The target was a STAS domain-containing protein from Nocardiaceae.

Target sequence: MNNELADPATAAIAKGDVVFIGSSAALEDARTLAGALGHRRADTVDSSIDCAVVDDDVLDGICTATQAALLVQVRALDVPVLTVHDARTRFRIAAGVLSPT

Starting nanobody, numbered sequentially: QVQLVESGGGMVQPGGSLRLSCAASGFTFSYYPMSWVRRAPGKGPEWVSTITSYEGPTYYADSVKGRFTISRDNAKNTLYLQMNSLKPEDTALYYCARDGDDYYSEYGFGYWGQGTQVTVSS

A model of the two together, with the target as the first chain:
Amino acid sequence: MNNELADPATAAIAKGDVVFIGSSAALEDARTLAGALGHRRADTVDSSIDCAVVDDDVLDGICTATQAALLVQVRALDVPVLTVHDARTRFRIAAGVLSPT
Amino acid sequence: QVQLVESGGGMVQPGGSLRLSCAASGFTFSYYPMSWVRRAPGKGPEWVSTITSYEGPTYYADSVKGRFTISRDNAKNTLYLQMNSLKPEDTALYYCARDGDDYYSEYGFGYWGQGTQVTVSS
């Protein structure tokens, strides 16, 4: 009970669509975990998405034109941009996987 | 090669303060969430705090909320933990950990430093 009301990671992620930009295995793992936690995958970028999860290569500019365009669209909406590493941590926190001991 | 080196530990009296530092190298520091984990004598590892990539949100274990502050300086590749109002139960070896790699262990961290000792006693 005590942690349920004080878990902002669950509140921030659990209610919205997430767009995933990239093609790595790490991104696919993040997408699968997010789906298991009840997050919907967004296929298009609009103001209703909660955040984007982006591969390291896409952040470095080593990406397809489609991936670059999606990142530009996400940044124009001023929504959070998460790395795949952030997503794994955030989804683990939301699921309670980052439990001490 | 990933390296994490903690420093800033020491002995303090209850109510005191310490600031821990962690120097990171060998990876793009700003892309990774970073965590502090502590191990008290006779206990298993305990997650303390996490900060997400860049200058993102921070998270704290209930036992340290309001007393500890995690921060990072991405230009210096350095993670910090400001510890205020220290209590004897905060006595532990404090580790800096890179988060977000995968699910290797029950703690989910792929790389750890050597730790820095914090001892709080009257």

All structures and binding effects here are model predictions, and experiments might show otherwise.

## Trial 1

The takeaway for p.Tyr31Phe/p.Ser53Lys was that predicted binding deteriorated. The binder's Tyr31 (CDR1) and Ser53 (CDR2) had hydrogen-bonded to target Asp60 and Asp86, respectively. Both hydroxyls were removed, but the variant could not be placed reliably and neither mutation could be singled out. The starting nanobody remained the working design.

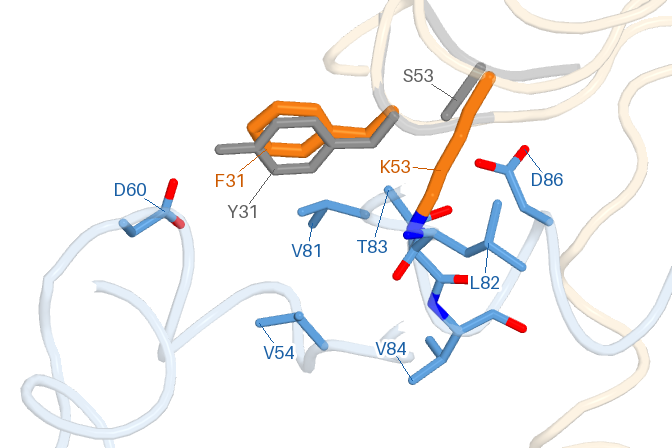
Mutations p.Tyr31Phe/p.Ser53Lys overlaid on the earlier pose, with old side chains gray, new ones orange and target residues, including Asp60 and Asp86, blue. Only one of the repeated predictions is pictured each time, with dashes for its possible hydrogen bonds; some don't hold up in repeat predictions, and the text doesn't count them.

## Trial 2

The bottom line on p.Pro57Leu was greatly improved predicted binding. In CDR2, proline had made no stable contact, whereas leucine rested against target Pro80. The binder shifted: its Tyr31 left target Leu59 and Thr83, while its Tyr54 gained packing against Leu59 and Val81 and a hydrogen bond to Arg75. Better coverage of this largely nonpolar patch probably explained the gain, and the mutation was kept.

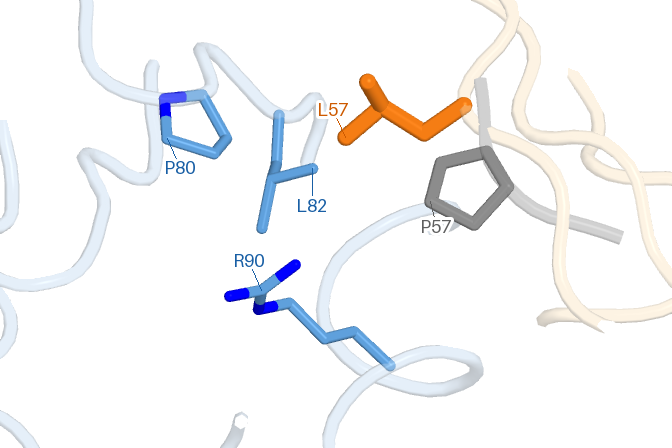
Mutation p.Pro57Leu with target Pro80, Leu82 and Arg90.

## Trial 3

Introducing p.Tyr54His gave a decline in predicted binding. Histidine preserved this CDR2 position's contact with target Leu59 and its backbone hydrogen bond to Asp86, but lost Val81 and Arg75 as the pose moved. The smaller ring apparently lacked tyrosine's reach.

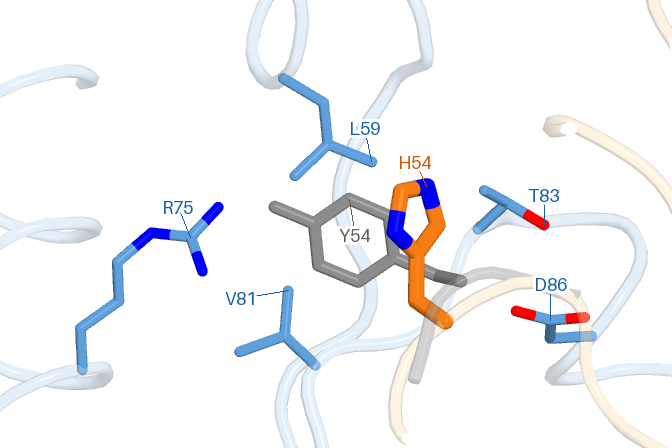
Mutation p.Tyr54His with target Leu59, Arg75, Val81 and Asp86.

## Trial 4

For p.Tyr31Lys, the finding was that modelled binding improved. In the working design, this CDR1 tyrosine had only grazed target Asp56, Thr83 and His85. Lysine formed a salt bridge with Asp56, suggesting that a complementary charge was worth more than a loosely placed ring. Elsewhere, binder Phe109 gained contact with target Leu98, while binder Glu55 and Tyr103 lost some packing. Lys31 was carried forward.

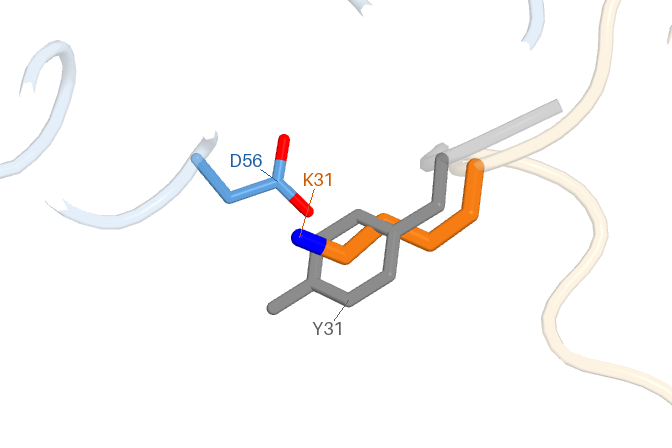
Mutation p.Tyr31Lys with target Asp56.

## Trial 5

The net result of p.Ser53Ala/p.Gly100Ala was poorer predicted binding. Binder Ala53 kept the backbone hydrogen bond to target Asp86 but lacked serine's side-chain bond. In CDR3, the backbone at position 100 exchanged bonds to target His85 and Thr89 for bonding to Arg88, and the pose shifted. Either the missing hydroxyl or the added methyl could have been responsible.

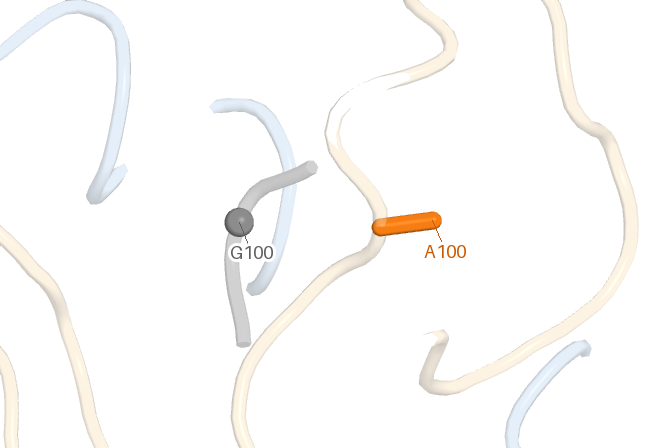
Mutation p.Gly100Ala, with the previous binder overlaid on the new pose and no target residue near enough to draw.

## Trial 6

Introducing p.Pro33Thr/p.Glu55Thr produced a steep decline in predicted binding. The binder's Pro33 (CDR1) had lain against target His85, Asp86 and Thr89, and its Glu55 (CDR2) had hydrogen-bonded to the backbone of target Val81. No dependable pose emerged to show what either threonine did.

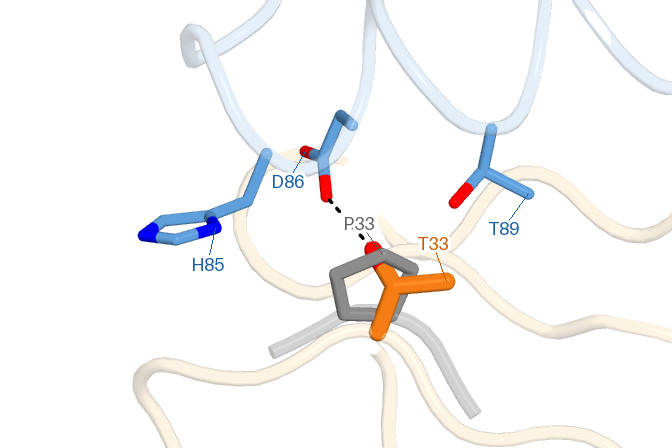
Mutation p.Pro33Thr with target His85, Asp86 and Thr89.

## Trial 7

The takeaway for p.Asp99Leu was that computed binding weakened. The CDR3 aspartate had formed a hydrogen bond with target Thr89 and a salt bridge with Arg92. Leucine could make neither, and instead leaned on Arg88 and Thr89 in a shifted pose. Nonpolar packing seemed a poor substitute along this polar stretch of helix.

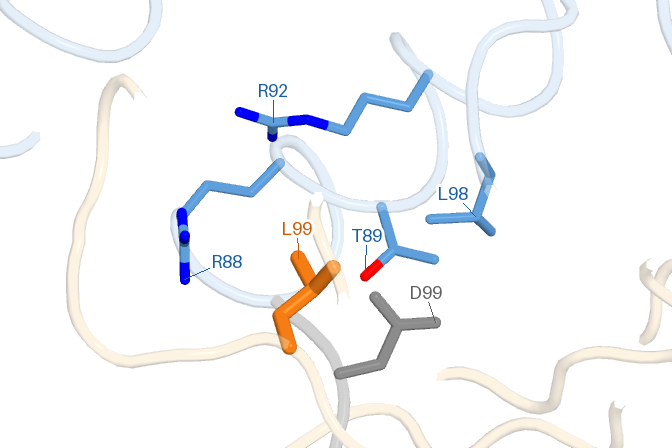
Mutation p.Asp99Leu with target Arg88, Thr89, Arg92 and Leu98.

## Trial 8

The bottom line on p.Tyr54Gln/p.Tyr59Arg was poorer predicted binding. Binder Gln54 merely brushed target Val81, giving up tyrosine's packing and hydrogen bonds. Also in CDR2, Tyr59 had contacted target Ile13 and Ile93 and hydrogen-bonded to Arg90, whereas arginine placed a positive charge near target Arg92. Lost packing and repulsion may both have mattered, despite a new salt bridge between binder Lys31 and target Asp60.

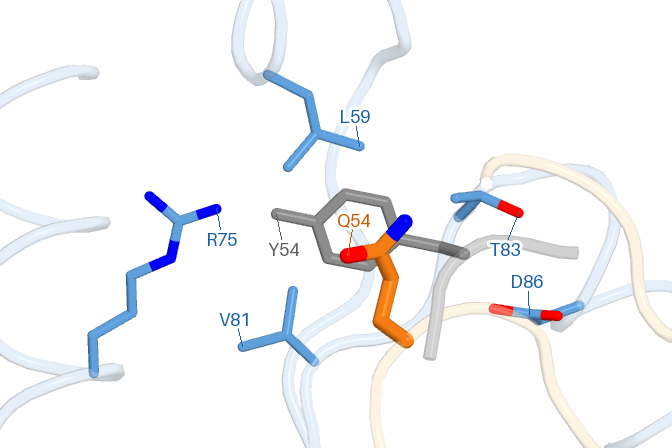
Mutation p.Tyr54Gln with target Leu59, Arg75, Val81 and Thr83.

## Trial 9

Introducing p.Tyr54Ser led to a large drop in predicted binding. The binder's tyrosine had covered target Leu59, Val81 and Thr83 while hydrogen-bonding to Arg75. Serine retained a hydroxyl but was presumably too short to span that surface, although its placement was too uncertain to confirm this.

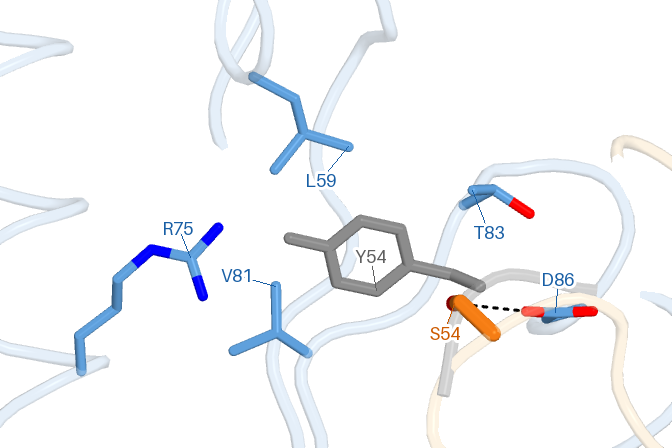
Mutation p.Tyr54Ser with target Leu59, Arg75, Val81 and Thr83.

## Trial 10

For p.Pro33Tyr, the finding was that modelled binding deteriorated sharply. The binder's compact proline had fitted against the target helix at His85, Asp86 and Thr89. A bulky aromatic residue may have spoiled that fit or reshaped CDR1, but no reliable pose was obtained.

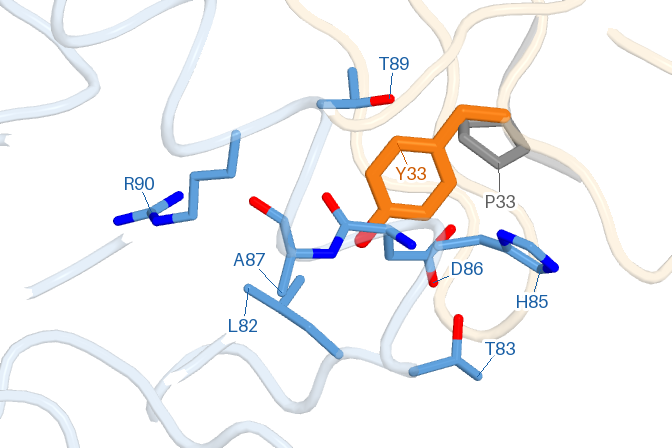
Mutation p.Pro33Tyr overlaid on the earlier pose, with target His85, Asp86 and Thr89.

## Trial 11

The net result of p.Glu55Gln/p.Phe109Met was improved predicted binding. Like glutamate, binder Gln55 touched target Val81 and hydrogen-bonded to its backbone. In CDR3, Met109 kept phenylalanine's contact with target Arg92 but lost Leu98, while the backbone of binder Gly100 gained a bond to target Arg88. These modest changes did not clearly explain the gain, and neither mutation was tested alone. Both entered the working design.

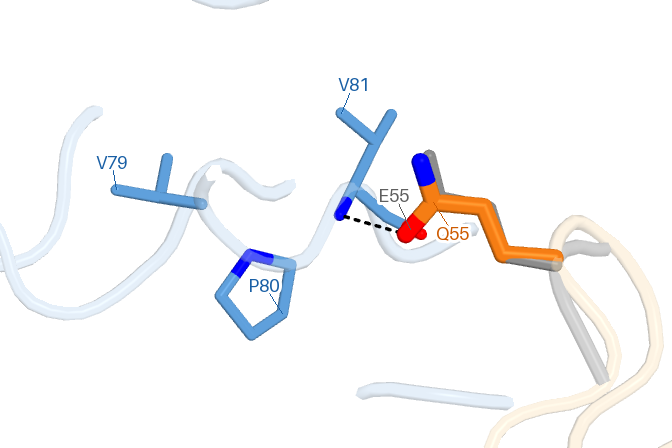
Mutation p.Glu55Gln with target Val79, Pro80 and Val81.

## Trial 12

Introducing p.Pro33Ala gave a large decline in computed binding. Alanine still touched target Thr89 but no longer reached His85 or Asp86, and binder Met109 parted from target Arg92. The proline ring probably supplied both a close fit to the helix and rigidity in CDR1.

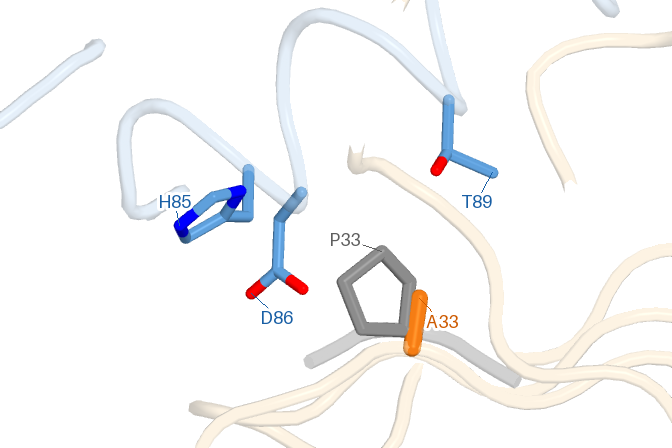
Mutation p.Pro33Ala with target His85, Asp86 and Thr89.

## Trial 13

The takeaway for p.Tyr54Lys was that predicted binding deteriorated severely. Lysine retained the backbone hydrogen bond to target Asp86 and contacted Thr83, but lost Leu59, Val81 and Arg75. A flexible, positively charged chain appeared ill suited to a nonpolar patch bordered by arginine.

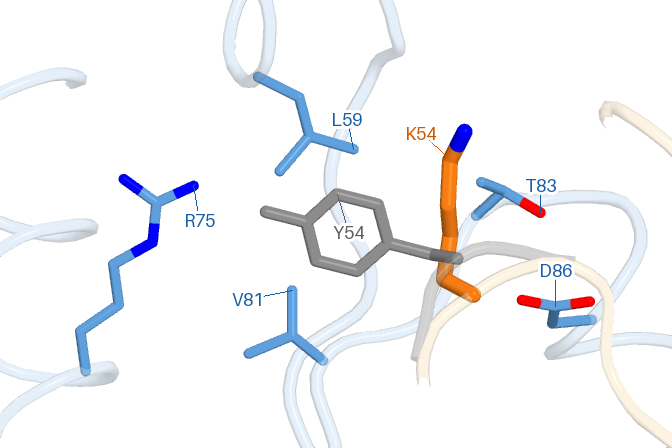
Mutation p.Tyr54Lys with target Leu59, Arg75, Val81 and Thr83.

## Trial 14

The bottom line on p.Gly100Lys was much poorer predicted binding. The glycine backbone had hydrogen-bonded to target His85, Arg88 and Thr89, whereas lysine only skimmed Arg88 and Arg92 in a displaced pose. A side chain here probably kept CDR3 from settling against the helix, and the nearby arginines may have repelled its charge.

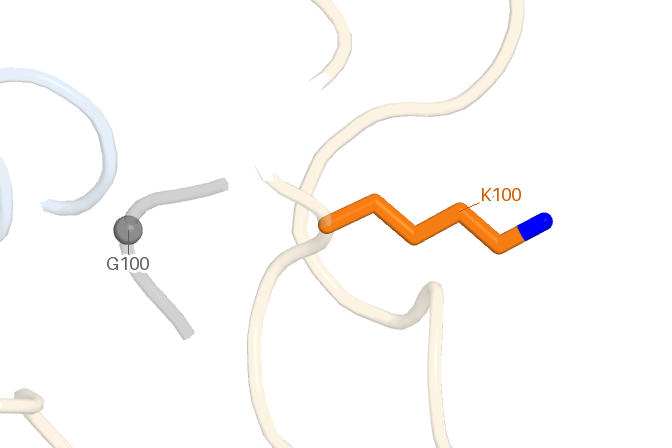
Mutation p.Gly100Lys, with the previous binder overlaid on the new pose and no target residue near enough to draw.

## Trial 15

Introducing p.Asp99Glu brought a decline in modelled binding. Glutamate hydrogen-bonded to target His85 as well as Thr89, but the salt bridge moved from Arg92 to Arg88. The pose shifted, and binder Gly100 lost its backbone bonds to target His85 and Thr89. The charge was unchanged, so the extra length likely disturbed the loop's seating.

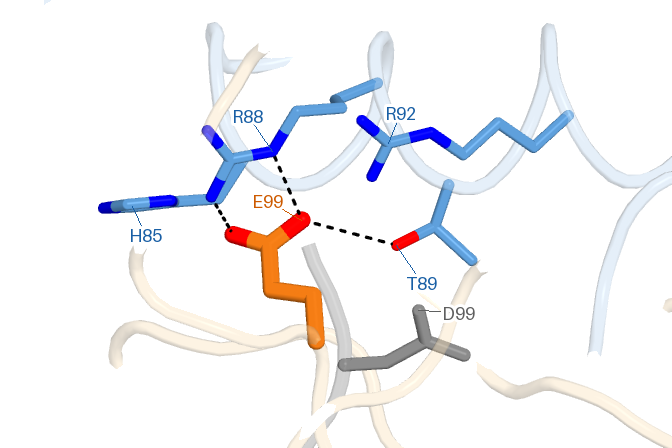
Mutation p.Asp99Glu with target His85, Arg88, Thr89 and Arg92.

## Trial 16

For p.Pro33Ser/p.Gln55Thr, the finding was that predicted binding fell steeply. The mutations removed the proline ring beside target His85, Asp86 and Thr89 and shortened the side chain that had reached Val81. The variant had no trustworthy pose. Losing proline may have sufficed, as in trial 12, but a cost from binder Thr55 could not be excluded.

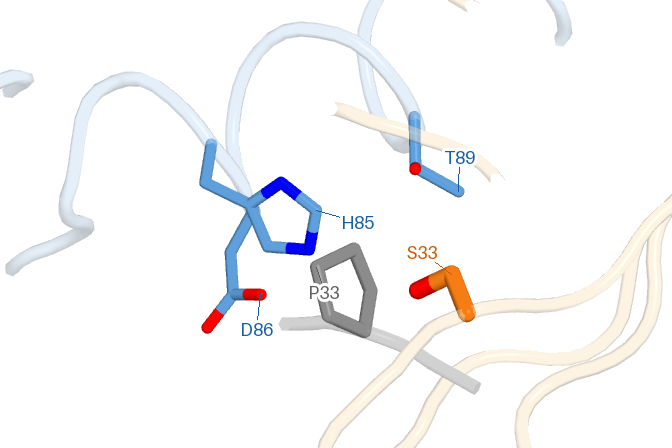
Mutation p.Pro33Ser with target His85, Asp86 and Thr89.

## Trial 17

The net result of p.Pro33Thr/p.Tyr54Ser was far poorer predicted binding. Small polar residues replaced both the proline against the target helix and the tyrosine spanning target Leu59, Arg75 and Val81. New contacts could not be assigned with confidence, but p.Tyr54Ser had already been very costly alone.

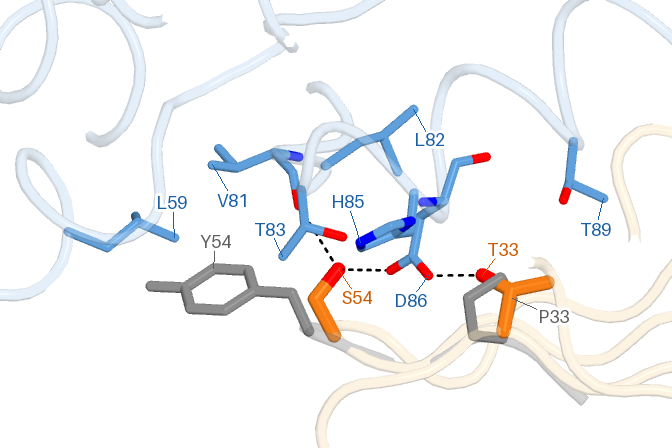
Mutations p.Pro33Thr/p.Tyr54Ser with target Leu59, Val81, His85, Asp86 and Thr89.

## Final design and target preferences

The best design came from trial 11 and carried p.Tyr31Lys/p.Glu55Gln/p.Pro57Leu/p.Phe109Met. It was predicted to bind far better than the starting nanobody, with a confidently modelled interface.

Final sequence: QVQLVESGGGMVQPGGSLRLSCAASGFTFSKYPMSWVRRAPGKGPEWVSTITSYQGLTYYADSVKGRFTISRDNAKNTLYLQMNSLKPEDTALYYCARDGDDYYSEYGMGYWGQGTQVTVSS

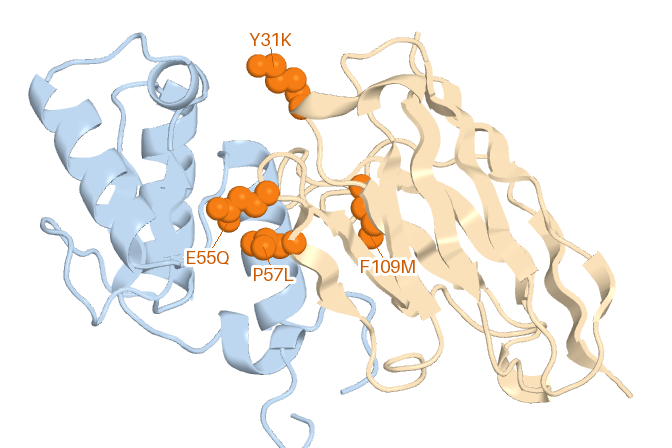
The final complex, with the target pale blue, the binder pale orange and side chains that differ from the start as orange spheres.

Along the target helix from His85 to Ile93, the predictions favored a close fit from compact binder residues: Pro33 for packing, Gly100 for backbone hydrogen bonds and the short, acidic Asp99 for target Thr89 and Arg92. Binder Ser53 and Tyr59 also bonded to this helix, although neither was varied alone.

On the neighboring patch, they favored an aromatic Tyr54 reaching target Leu59, Arg75 and Val81, a hydrophobic Leu57 against target Pro80, and a positive Lys31, which paired with target Asp56 when introduced. Binder Gln55 and Met109 were supported only as a pair. The predictions argued against replacing the binder's Pro33 or Tyr54, lengthening Asp99 or making it nonpolar, and adding bulk or positive charge at Gly100.